User: The target is YqiB, an uncharacterized protein from Escherichia coli O157:H7: MKRYTPDFPEMMRLCEMNFSQLRRLLPRNDAPGETVSYQVANAQYRLTIVESTRYTTLVTIEQTAPAISYWSLPSMTVRLYHDAMVAEVCSSQQIFRFKARYDYPNKKLHQRDEKHQINQFLADWLRYCLAHGAMAIPVY

The starting binder is this antibody Fv: VH: QITLKESGPTLVKPTQTLTLTCTVSGFSMGLYLVNWIRQPPGKALEWLGVIANDEPTNYNAAFMSRLTITKDNSKNQVVLTMNNMDPVDTATYYCARPGFFSPSGGFAYWGQGTLVTVSS VL: DIQMTQSPSSLSASVGDRVTITCKASQDIDYTVAWYQQKPGKAPKLLIYDNSYRQTGVPDRFSGSGYGTDFTFTISSLQPEDIATYFCQQWTGNTATFGQGTKLEIK

The predicted pose of the binder on its target:
């Protein structure tokens, strides 16, 4: 059985990078309900502002095309913390199962490993968008 | 650290059922889908199929009548079952994961492969 | 199913040569092509994805180009460690299809 060893400096760097890259893709207007859509290679994604406060912004990321379920990005809800300049995934389609499965005392290190993995997933998506030159799609 | 490892190697007799287990670590199988791919000696790779969230999903049509892929998220395992094995099914079997969800992103992470020999 | 026809089946070249391998798809796949290197007894290694993007850690002498049905993989200056078999792959829709491979040898 593999033993998880947390790397806090790496996790902090990951969340800081995610914040920096994700904020470049957000709608200019951060009012709740505002959206922006992107074409990235053969896929389309939509970012929606869910909540916006002085301290945090909550955003959803979802794939809107193609609608092939096994190749689609799971939807993600991401919180940006303005003071700390970090972003973390708060929920995803996988996170609903993640929250239901965890026993808090015995699972602390397991939860950190899974939290690291989901935030790495966000980082992978952001890198993919940058590598393919994400192109904003006009909204009406 | 992302790893995938196939069980085996395995010797089976014609008509028997093959079962292979891929054990993974370093990623969530709900976020990145594990695929099965095989390579007969000296021949091209053949994609066999993929599963998400315990649903039968996508199998190569040439194999779908005898192929079952299942997974156990709590054990980080993906299981390939193939019925009615024949000597032409002799191959190295791989489990692999794409680099990202892109339909064209290719398989960035592979297991070392396991030899399955089908002979009398 | 989409067929990927790869050519040549084998190729001999000298260190420093420019090497070109092609794949032809049986129907239009835009640019959804990946290229792999495989050494004997090893799993394939992804070099190029989405036609022209190098996987992390892949030297810049490896490149891909093409669109539609005709795709080209190039090694700009062959190195001794590049001896391997090279495969193209498409993933359009729900399935993956691979080329037959090109065995590359040093003269």
């Amino acid at each position: 059985m593999k033993r998880y060893t947390p790397d806090f400096p790496e996790m902090m760097r990951l969340c800081e990078m995610n914040f920096s890259q994700l904020r470049r893709l957000l709608p200019r207007n951060d009012a709740p309900g505002e959206t922006v859509s992107y074409q990235v290679a053969n896929a389309q994604y939509r970012l929606t502002i869910v909540e916006s406060t002085r301290y945090t912004t909550l955003v959803t990321i979802e794939q809107t095309a193609p609608a092939i379920s096994y190749w689609s990005l799971p939807s993600m809800t991401v919180r940006l913390y303005h003071d700390a300049m970090v972003a973390e995934v708060c929920s995803s389609q996988q996170i609903f199962r993640f929250k239901a499965r965890y026993d808090y005392p015995n699972k602390k290190l397991h939860q950190r490993d899974e939290k690291h993995q989901i935030n790495q997933f966000l980082a992978d998506w952001l890198r993919y968008c940058l590598a393919h030159g994400a192109m904003a799609i006009p909204v009406y | 650290q992302i790893t995938l490892k196939e069980s085996g190697p395995t010797l089976v007799k014609p008509t028997q059922t093959l079962t292979l287990t891929c054990t993974v670590s370093g990623f969530s199988m709900g976020l990145y889908l594990v695929n099965w791919i095989r390579q007969p000696p000296g021949k091209a790779l053949e994609w066999l199929g993929v599963i998400a969230n315990d649903e039968p999903t996508n199998y190569n049509a040439a194999f779908m009548s005898r192929l079952t892929i299942t997974k156990d998220n709590s054990k980080n395992q993906v299981v390939l079952t193939m019925n009615n094995m024949d000597p032409v099914d002799t191959a190295t079997y791989y489990c692999a994961r794409p680099g990202f969800f892109s339909p064209s992103g290719g398989f960035a992470y592979w297991g070392q492969g396991t030899l399955v020999t089908v002979s009398s | 199913d989409i067929q990927m026809t790869q050519s040549p089946s084998s190729l001999s070249a000298s260190v420093g040569d420019r090497v070109t391998i092609t794949c032809k798809a049986s129907q239009d796949i835009d640019y959804t092509v990946a290229w792999y290197q495989q050494k004997p007894g090893k799993a394939p290694k992804l070099l190029i994805y989405d036609n022209s993007y190098r996987q992390t850690g892949v030297p810049d002498r490896f490149s891909g180009s093409g669109y539609g049905t005709d795709f080209t993989f190039t090694i700009s200056s062959l190195q001794p460690e590049d001896i391997a078999t090279y495969f193209c792959q498409q993933w359009t829709g729900n399935t993956a299809t691979f080329g037959q491979g090109t065995k590359l040898e040093i003269k």

Where do they meet?

Reply: Binder residues carry H: or L: for the heavy or light chain, target residues have no prefix, and numbering is sequential along each chain. CDR-H1 and CDR-H3 cover a helical surface around Phe121, Asp124, Trp125 and Tyr128, while both chains meet a loop bearing Tyr70 and Trp71. All structures and outcomes here are computed predictions, so real binding may differ.

User: What does H:Phe100Tyr do?

Reply: Predicted affinity stays about level, so the starting design stands. In CDR-H3, the phenylalanine lies against Leu73, Phe121, Asp124, Trp125 and Tyr128. Tyrosine keeps only Tyr128, and the binder shifts, trading contacts at Tyr70 and Trp71 for others at Phe98 and Lys99, which may compensate.

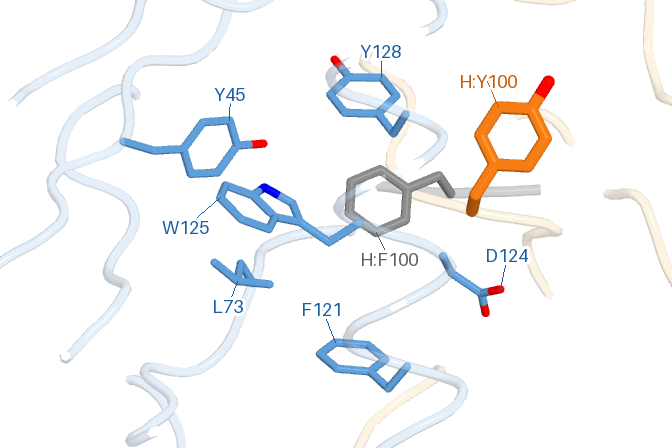
H:Phe100Tyr near Phe121, Trp125 and Tyr128, with the old side chain gray, the new one orange and target residues blue. Each close-up shows one of several predicted models, with close polar atoms joined by dashes; only those that persist from model to model count as bonds in the text.

User: What about H:Pro98Leu, H:Phe100Tyr, H:Phe101Pro and L:Asn94Ser together?

Reply: Predicted affinity rises sharply, making this the best design so far. Where H:Phe101 meets Ser72, Leu73 and Phe121, proline nestles among Trp71, Leu73, Phe121, Asp124 and Trp125. H:Tyr100 lies along Asp124, Arg127 and Tyr128. L:Ser94 rests against Tyr70, replacing a hydrogen bond to Trp71, and neither residue at H:98 makes lasting contact. A compact, rigid proline may seat CDR-H3 better, but no mutation can be credited alone.

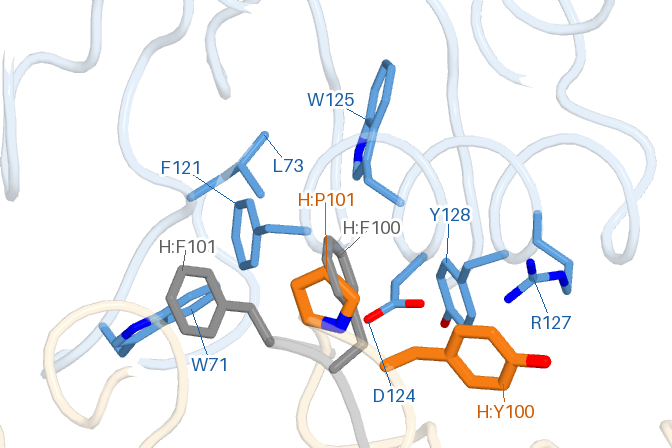
H:Phe101Pro and H:Phe100Tyr with Trp71, Phe121, Asp124, Trp125 and Tyr128.

User: Building on that, how does H:Ser102Phe fare?

Reply: It is predicted to bind more weakly and is dropped. Serine hydrogen-bonds to Tyr128, which a phenyl ring cannot do. The ring reaches Tyr45 and Trp125, but H:Pro101 loses Trp71 and Leu73, suggesting that the bulk unseats its neighbor.

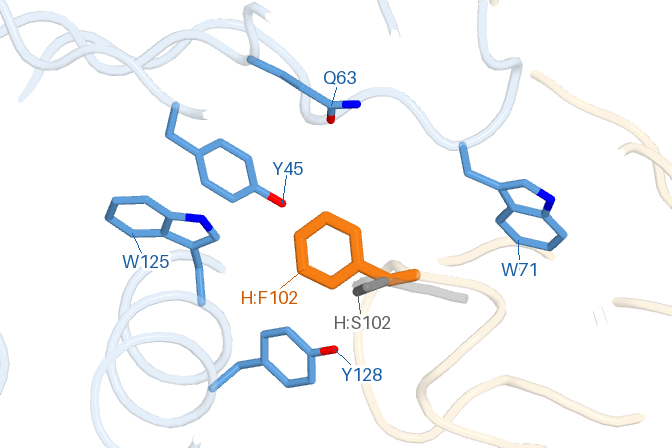
H:Ser102Phe beside Tyr45, Trp125 and Tyr128.

User: And a candidate combining H:Glu55Gly, H:Asn58Gly, L:Tyr31Ser and L:Gln55Ala?

Reply: The calculation disfavors it, so it is set aside. Of the replaced residues, only H:Asn58 in CDR-H2 has a firm contact, with Tyr70, which glycine merely grazes. The binder shifts, and H:Leu33 and H:Pro101 lose Trp71. Removing support from Tyr70 may contribute, though that mutation is not isolated.

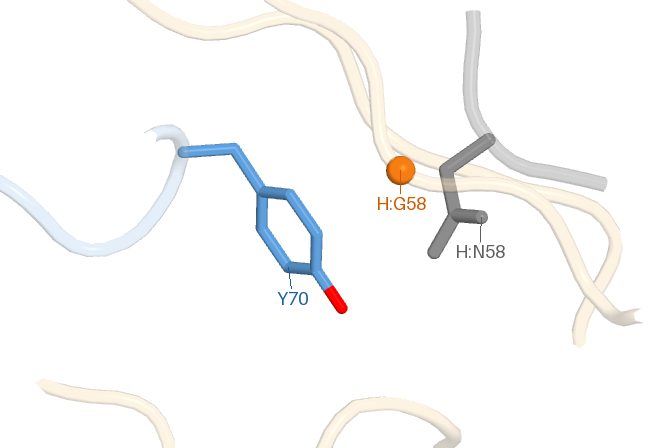
H:Asn58Gly next to Tyr70.

User: What happens with H:Ser102Trp?

Reply: Predicted affinity falls, and serine stays. Tryptophan touches Leu73, Trp125 and Tyr128 but gives up the hydrogen bond, while H:Tyr100 loses Arg127 and H:Pro101 loses Trp71. As with phenylalanine, a large ring seems to gain its contacts at the expense of the surrounding loop.

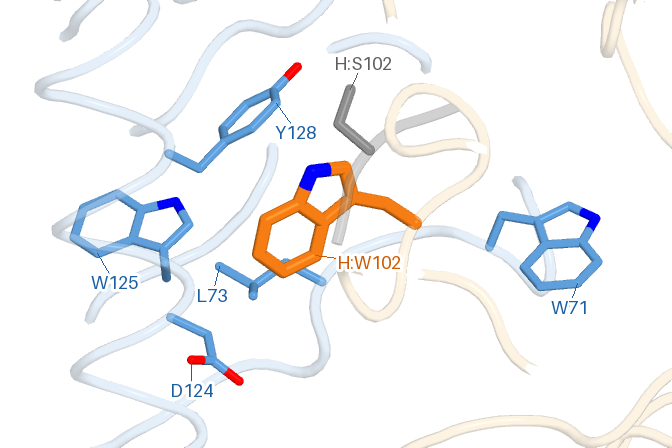
H:Ser102Trp among Leu73, Trp125 and Tyr128.

User: What about L:Tyr31Ser alone?

Reply: It is predicted to be harmless, but brings no gain and is not kept. This CDR-L1 tyrosine only brushes Ala41, and serine has no stable partner, so there is probably little to lose.

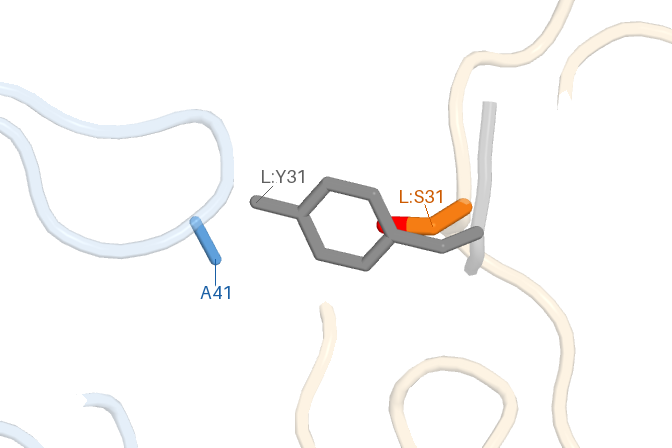
L:Tyr31Ser near Ala41.

User: How does H:Leu31Ile compare?

Reply: It is predicted to be very harmful and is rejected. This CDR-H1 leucine sits against Ile118 and Phe121. With isoleucine, the binder cannot be placed reliably, so there are no new contacts to interpret. Branching closer to the backbone may fit this hydrophobic patch poorly.

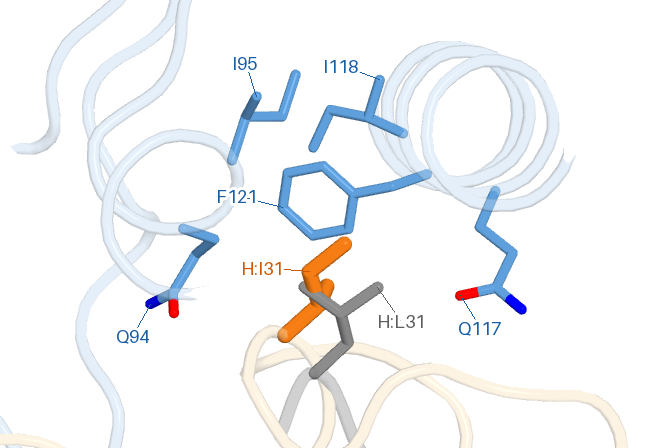
H:Leu31Ile with Gln94, Ile118 and Phe121.

User: And H:Pro101Val?

Reply: Predicted affinity falls steeply, so proline remains. Valine keeps Leu73 and Phe121 but loses Trp71, Asp124 and Trp125. The binder shifts, and Tyr128 loses its hydrogen bonds to H:Ser102 and L:Asp50. Since valine is similar in size, proline's ring shape and backbone restraint probably matter.

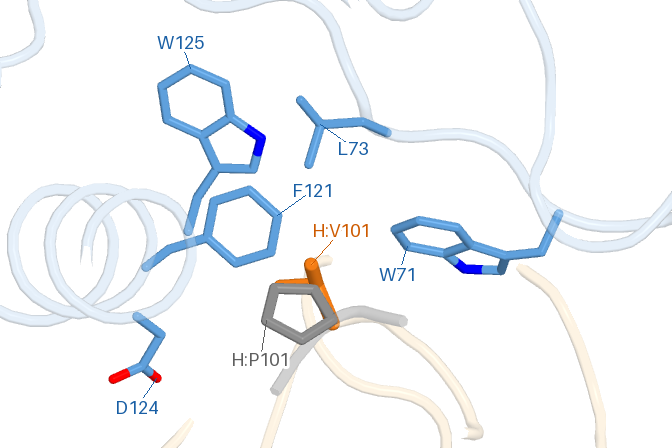
H:Pro101Val among Trp71, Leu73, Phe121, Asp124 and Trp125.

User: What does H:Leu33Asn do?

Reply: This candidate is predicted to bind slightly more tightly and becomes the best design so far. Leucine leans on Trp71; asparagine keeps that contact and adds a hydrogen bond to the Tyr70 backbone, while H:Ala52 gains Tyr70. A polar group plausibly suits a loop with exposed backbone. Losses elsewhere, including the H:Ser102 hydrogen bond to Tyr128, may limit the gain.

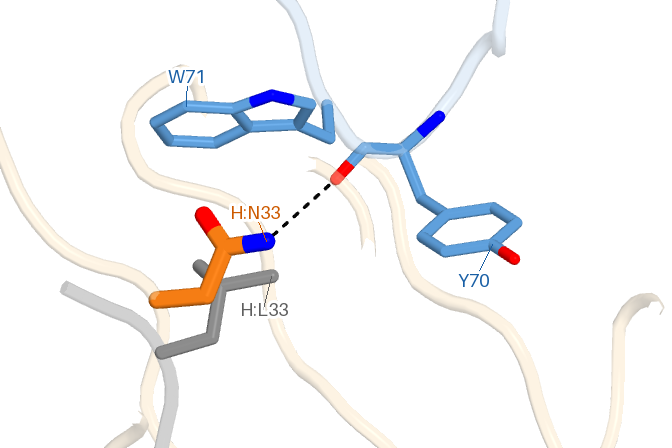
H:Leu33Asn beside Tyr70 and Trp71.

User: From there, what about H:Ser28Trp, H:Leu31Gln, H:Tyr32Leu and H:Tyr100Ala?

Reply: The combination is strongly disfavored by the calculation and is discarded. H:Leu31 and H:Tyr32 normally cover Phe121, with the tyrosine hydrogen-bonding to Asp124. Now the binder docks differently: H:Gln31 bonds to the backbone from Ser69 to Ser72, H:Trp28 and H:Leu32 meet Ile95 and Phe96, and H:Ala100 loses Tyr128. The new contacts apparently cannot replace those on the helix, though the blame cannot be apportioned.

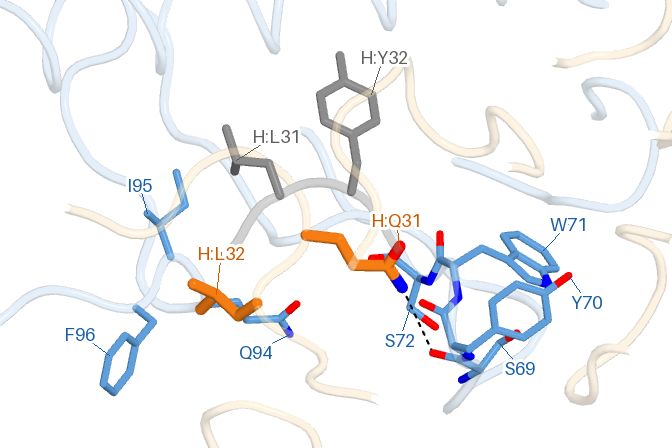
H:Leu31Gln and H:Tyr32Leu with Ser69 to Ser72 and Gln94 to Phe96.

User: How does H:Pro103Ala fare?

Reply: Predicted affinity hardly moves, and proline is retained. It rests on Trp71, whereas alanine only skims Ile68 and Trp71. H:Asn33 switches its hydrogen bond from the Tyr70 backbone to Trp71, and H:Asp54 gains a salt bridge with Arg97, perhaps offsetting the lost packing.

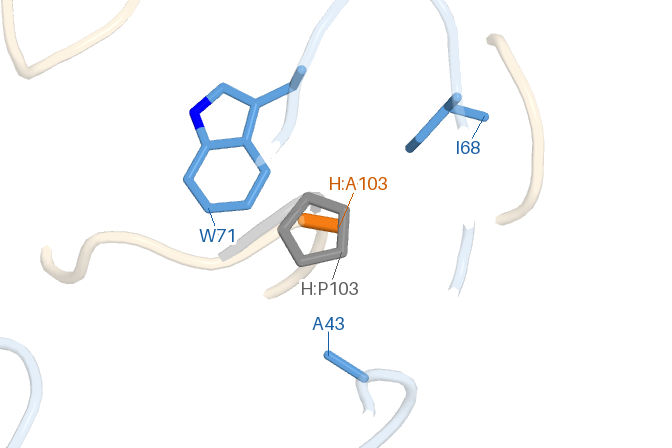
H:Pro103Ala near Ile68 and Trp71.

User: What about H:Met29Leu, H:Asn53His, H:Glu55Asp and L:Tyr31Ser?

Reply: This candidate is predicted to bind more weakly and is not adopted. H:His53 firms up faint contacts with Ser72 and Pro74, but the shorter H:Asp55 lacks glutamate's salt bridge to Arg101. H:Leu29 and L:Ser31 have no lasting partners. The binder shifts and H:Pro101 leaves Asp124 and Trp125, which may be the greater cost.

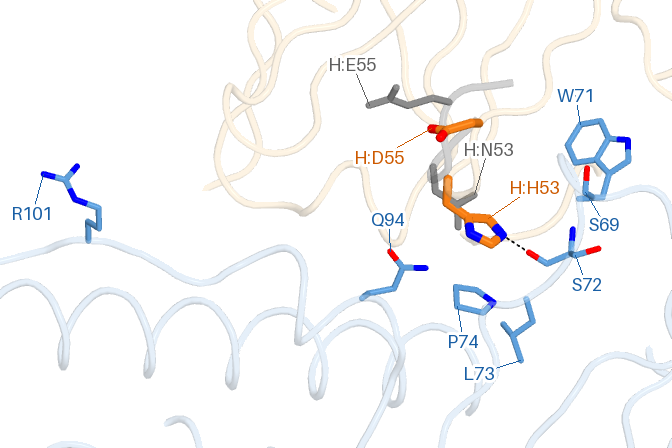
H:Asn53His and H:Glu55Asp with Ser72, Pro74 and Arg101.

User: And H:Gly30Thr?

Reply: The mutation is predicted to be harmful, so glycine stays. Glycine just grazes Gln94, while threonine contacts Ile95 and Phe96 and hydrogen-bonds to the latter's backbone. However, H:Asn33, H:Val50 and H:Ala52 all lose Tyr70, suggesting that the new foothold draws the binder off that residue.

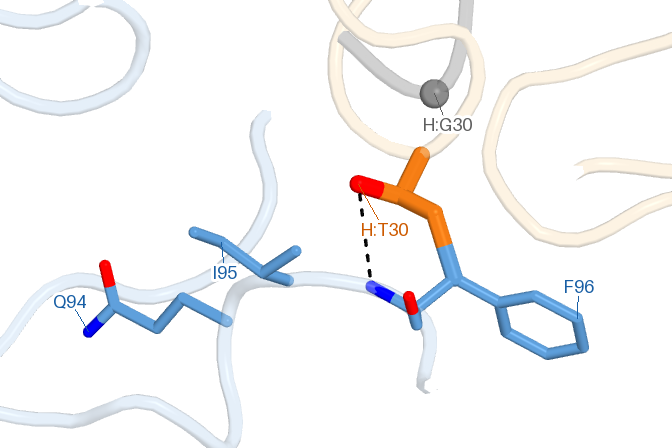
H:Gly30Thr beside Gln94, Ile95 and Phe96.

User: What comes of H:Asn33His, H:Pro56Asp, H:Pro103Thr and L:Tyr31Ser?

Reply: Together they are predicted to be harmless, leaving the best design so far unchanged. Histidine preserves the bond to the Tyr70 backbone, and threonine preserves the Trp71 contact. H:Asp56 and L:Ser31 add hydrogen bonds to Ser69 and Asn42, respectively. Such bonds may earn little when water competes for them.

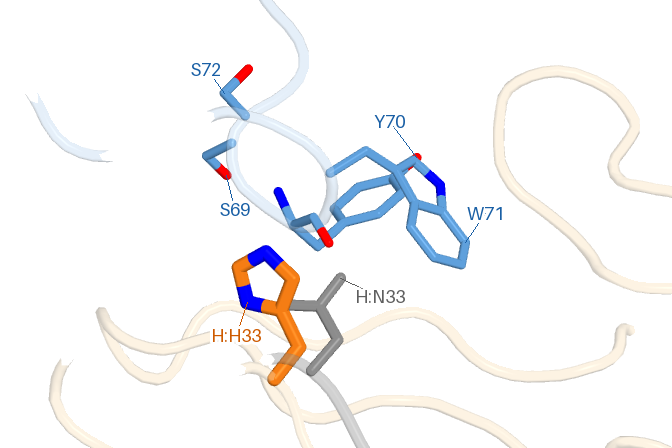
H:Asn33His with Ser69, Tyr70, Trp71 and Ser72.

User: What does H:Glu55Gly do alone?

Reply: Predicted affinity rises slightly, and the mutation is kept. Glycine gives up the salt bridge to Arg101 and makes no stable contact, while H:Tyr100 regains Arg127. The contacts do not clearly explain the gain, though a more flexible CDR-H2 might help.

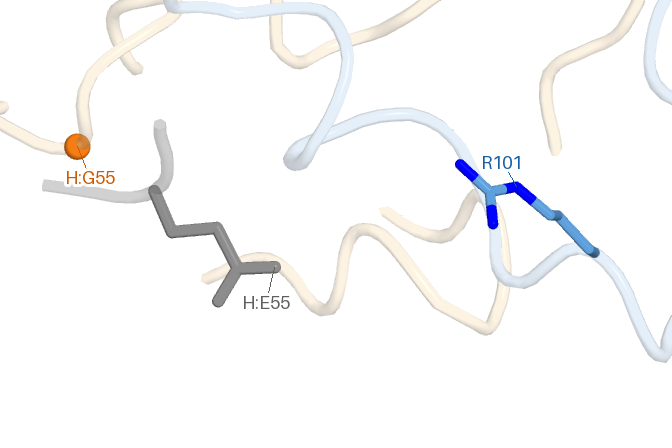
H:Glu55Gly near Arg101.

User: Which design comes out best overall?

Reply: The one carrying H:Leu33Asn, H:Glu55Gly, H:Pro98Leu, H:Phe100Tyr, H:Phe101Pro and L:Asn94Ser. It is predicted to bind far more tightly than the start, with moderate confidence in the modelled interface.

Its sequence is: VH: QITLKESGPTLVKPTQTLTLTCTVSGFSMGLYNVNWIRQPPGKALEWLGVIANDGPTNYNAAFMSRLTITKDNSKNQVVLTMNNMDPVDTATYYCARLGYPSPSGGFAYWGQGTLVTVSS VL: DIQMTQSPSSLSASVGDRVTITCKASQDIDYTVAWYQQKPGKAPKLLIYDNSYRQTGVPDRFSGSGYGTDFTFTISSLQPEDIATYFCQQWTGSTATFGQGTKLEIK

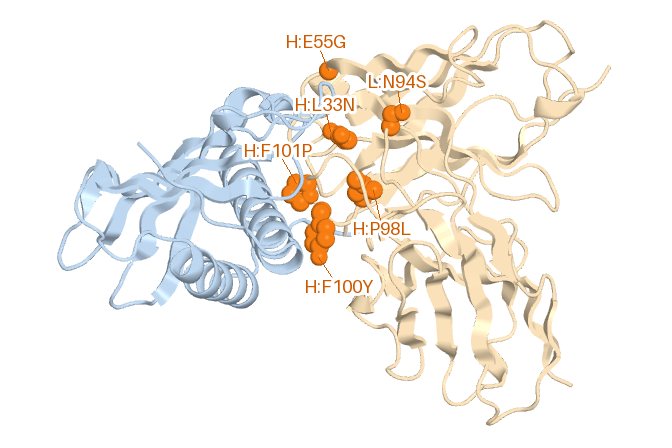
The whole final complex, with the target pale blue, the binder pale orange and side chains that differ from the start as orange spheres.

User: What does this target want from a binder?

Reply: The predictions favor covering the aromatic helical surface while holding the Tyr70 and Trp71 loop. The clearest preferences are proline at H:101, against Trp71, Phe121, Asp124 and Trp125, and leucine at H:31, against Ile118 and Phe121. Tyrosines at H:32 and H:100 supply a hydrogen bond to Asp124 and packing against Tyr128, respectively, although neither is shown to be essential alone. At H:102, small serine is favored over large aromatics.

At the target loop, the calculation slightly prefers a hydrogen-bonding side chain at H:33, with H:Val50, H:Ala52 and H:Asn58 around Tyr70. H:55 needs no charge, and H:103 and L:31 tolerate the replacements tried.

The predictions argue against beta-branched substitutes at H:31 and H:101, bulky rings at H:102, threonine at H:30, and new contacts that come at the cost of the hold on the helix or Tyr70.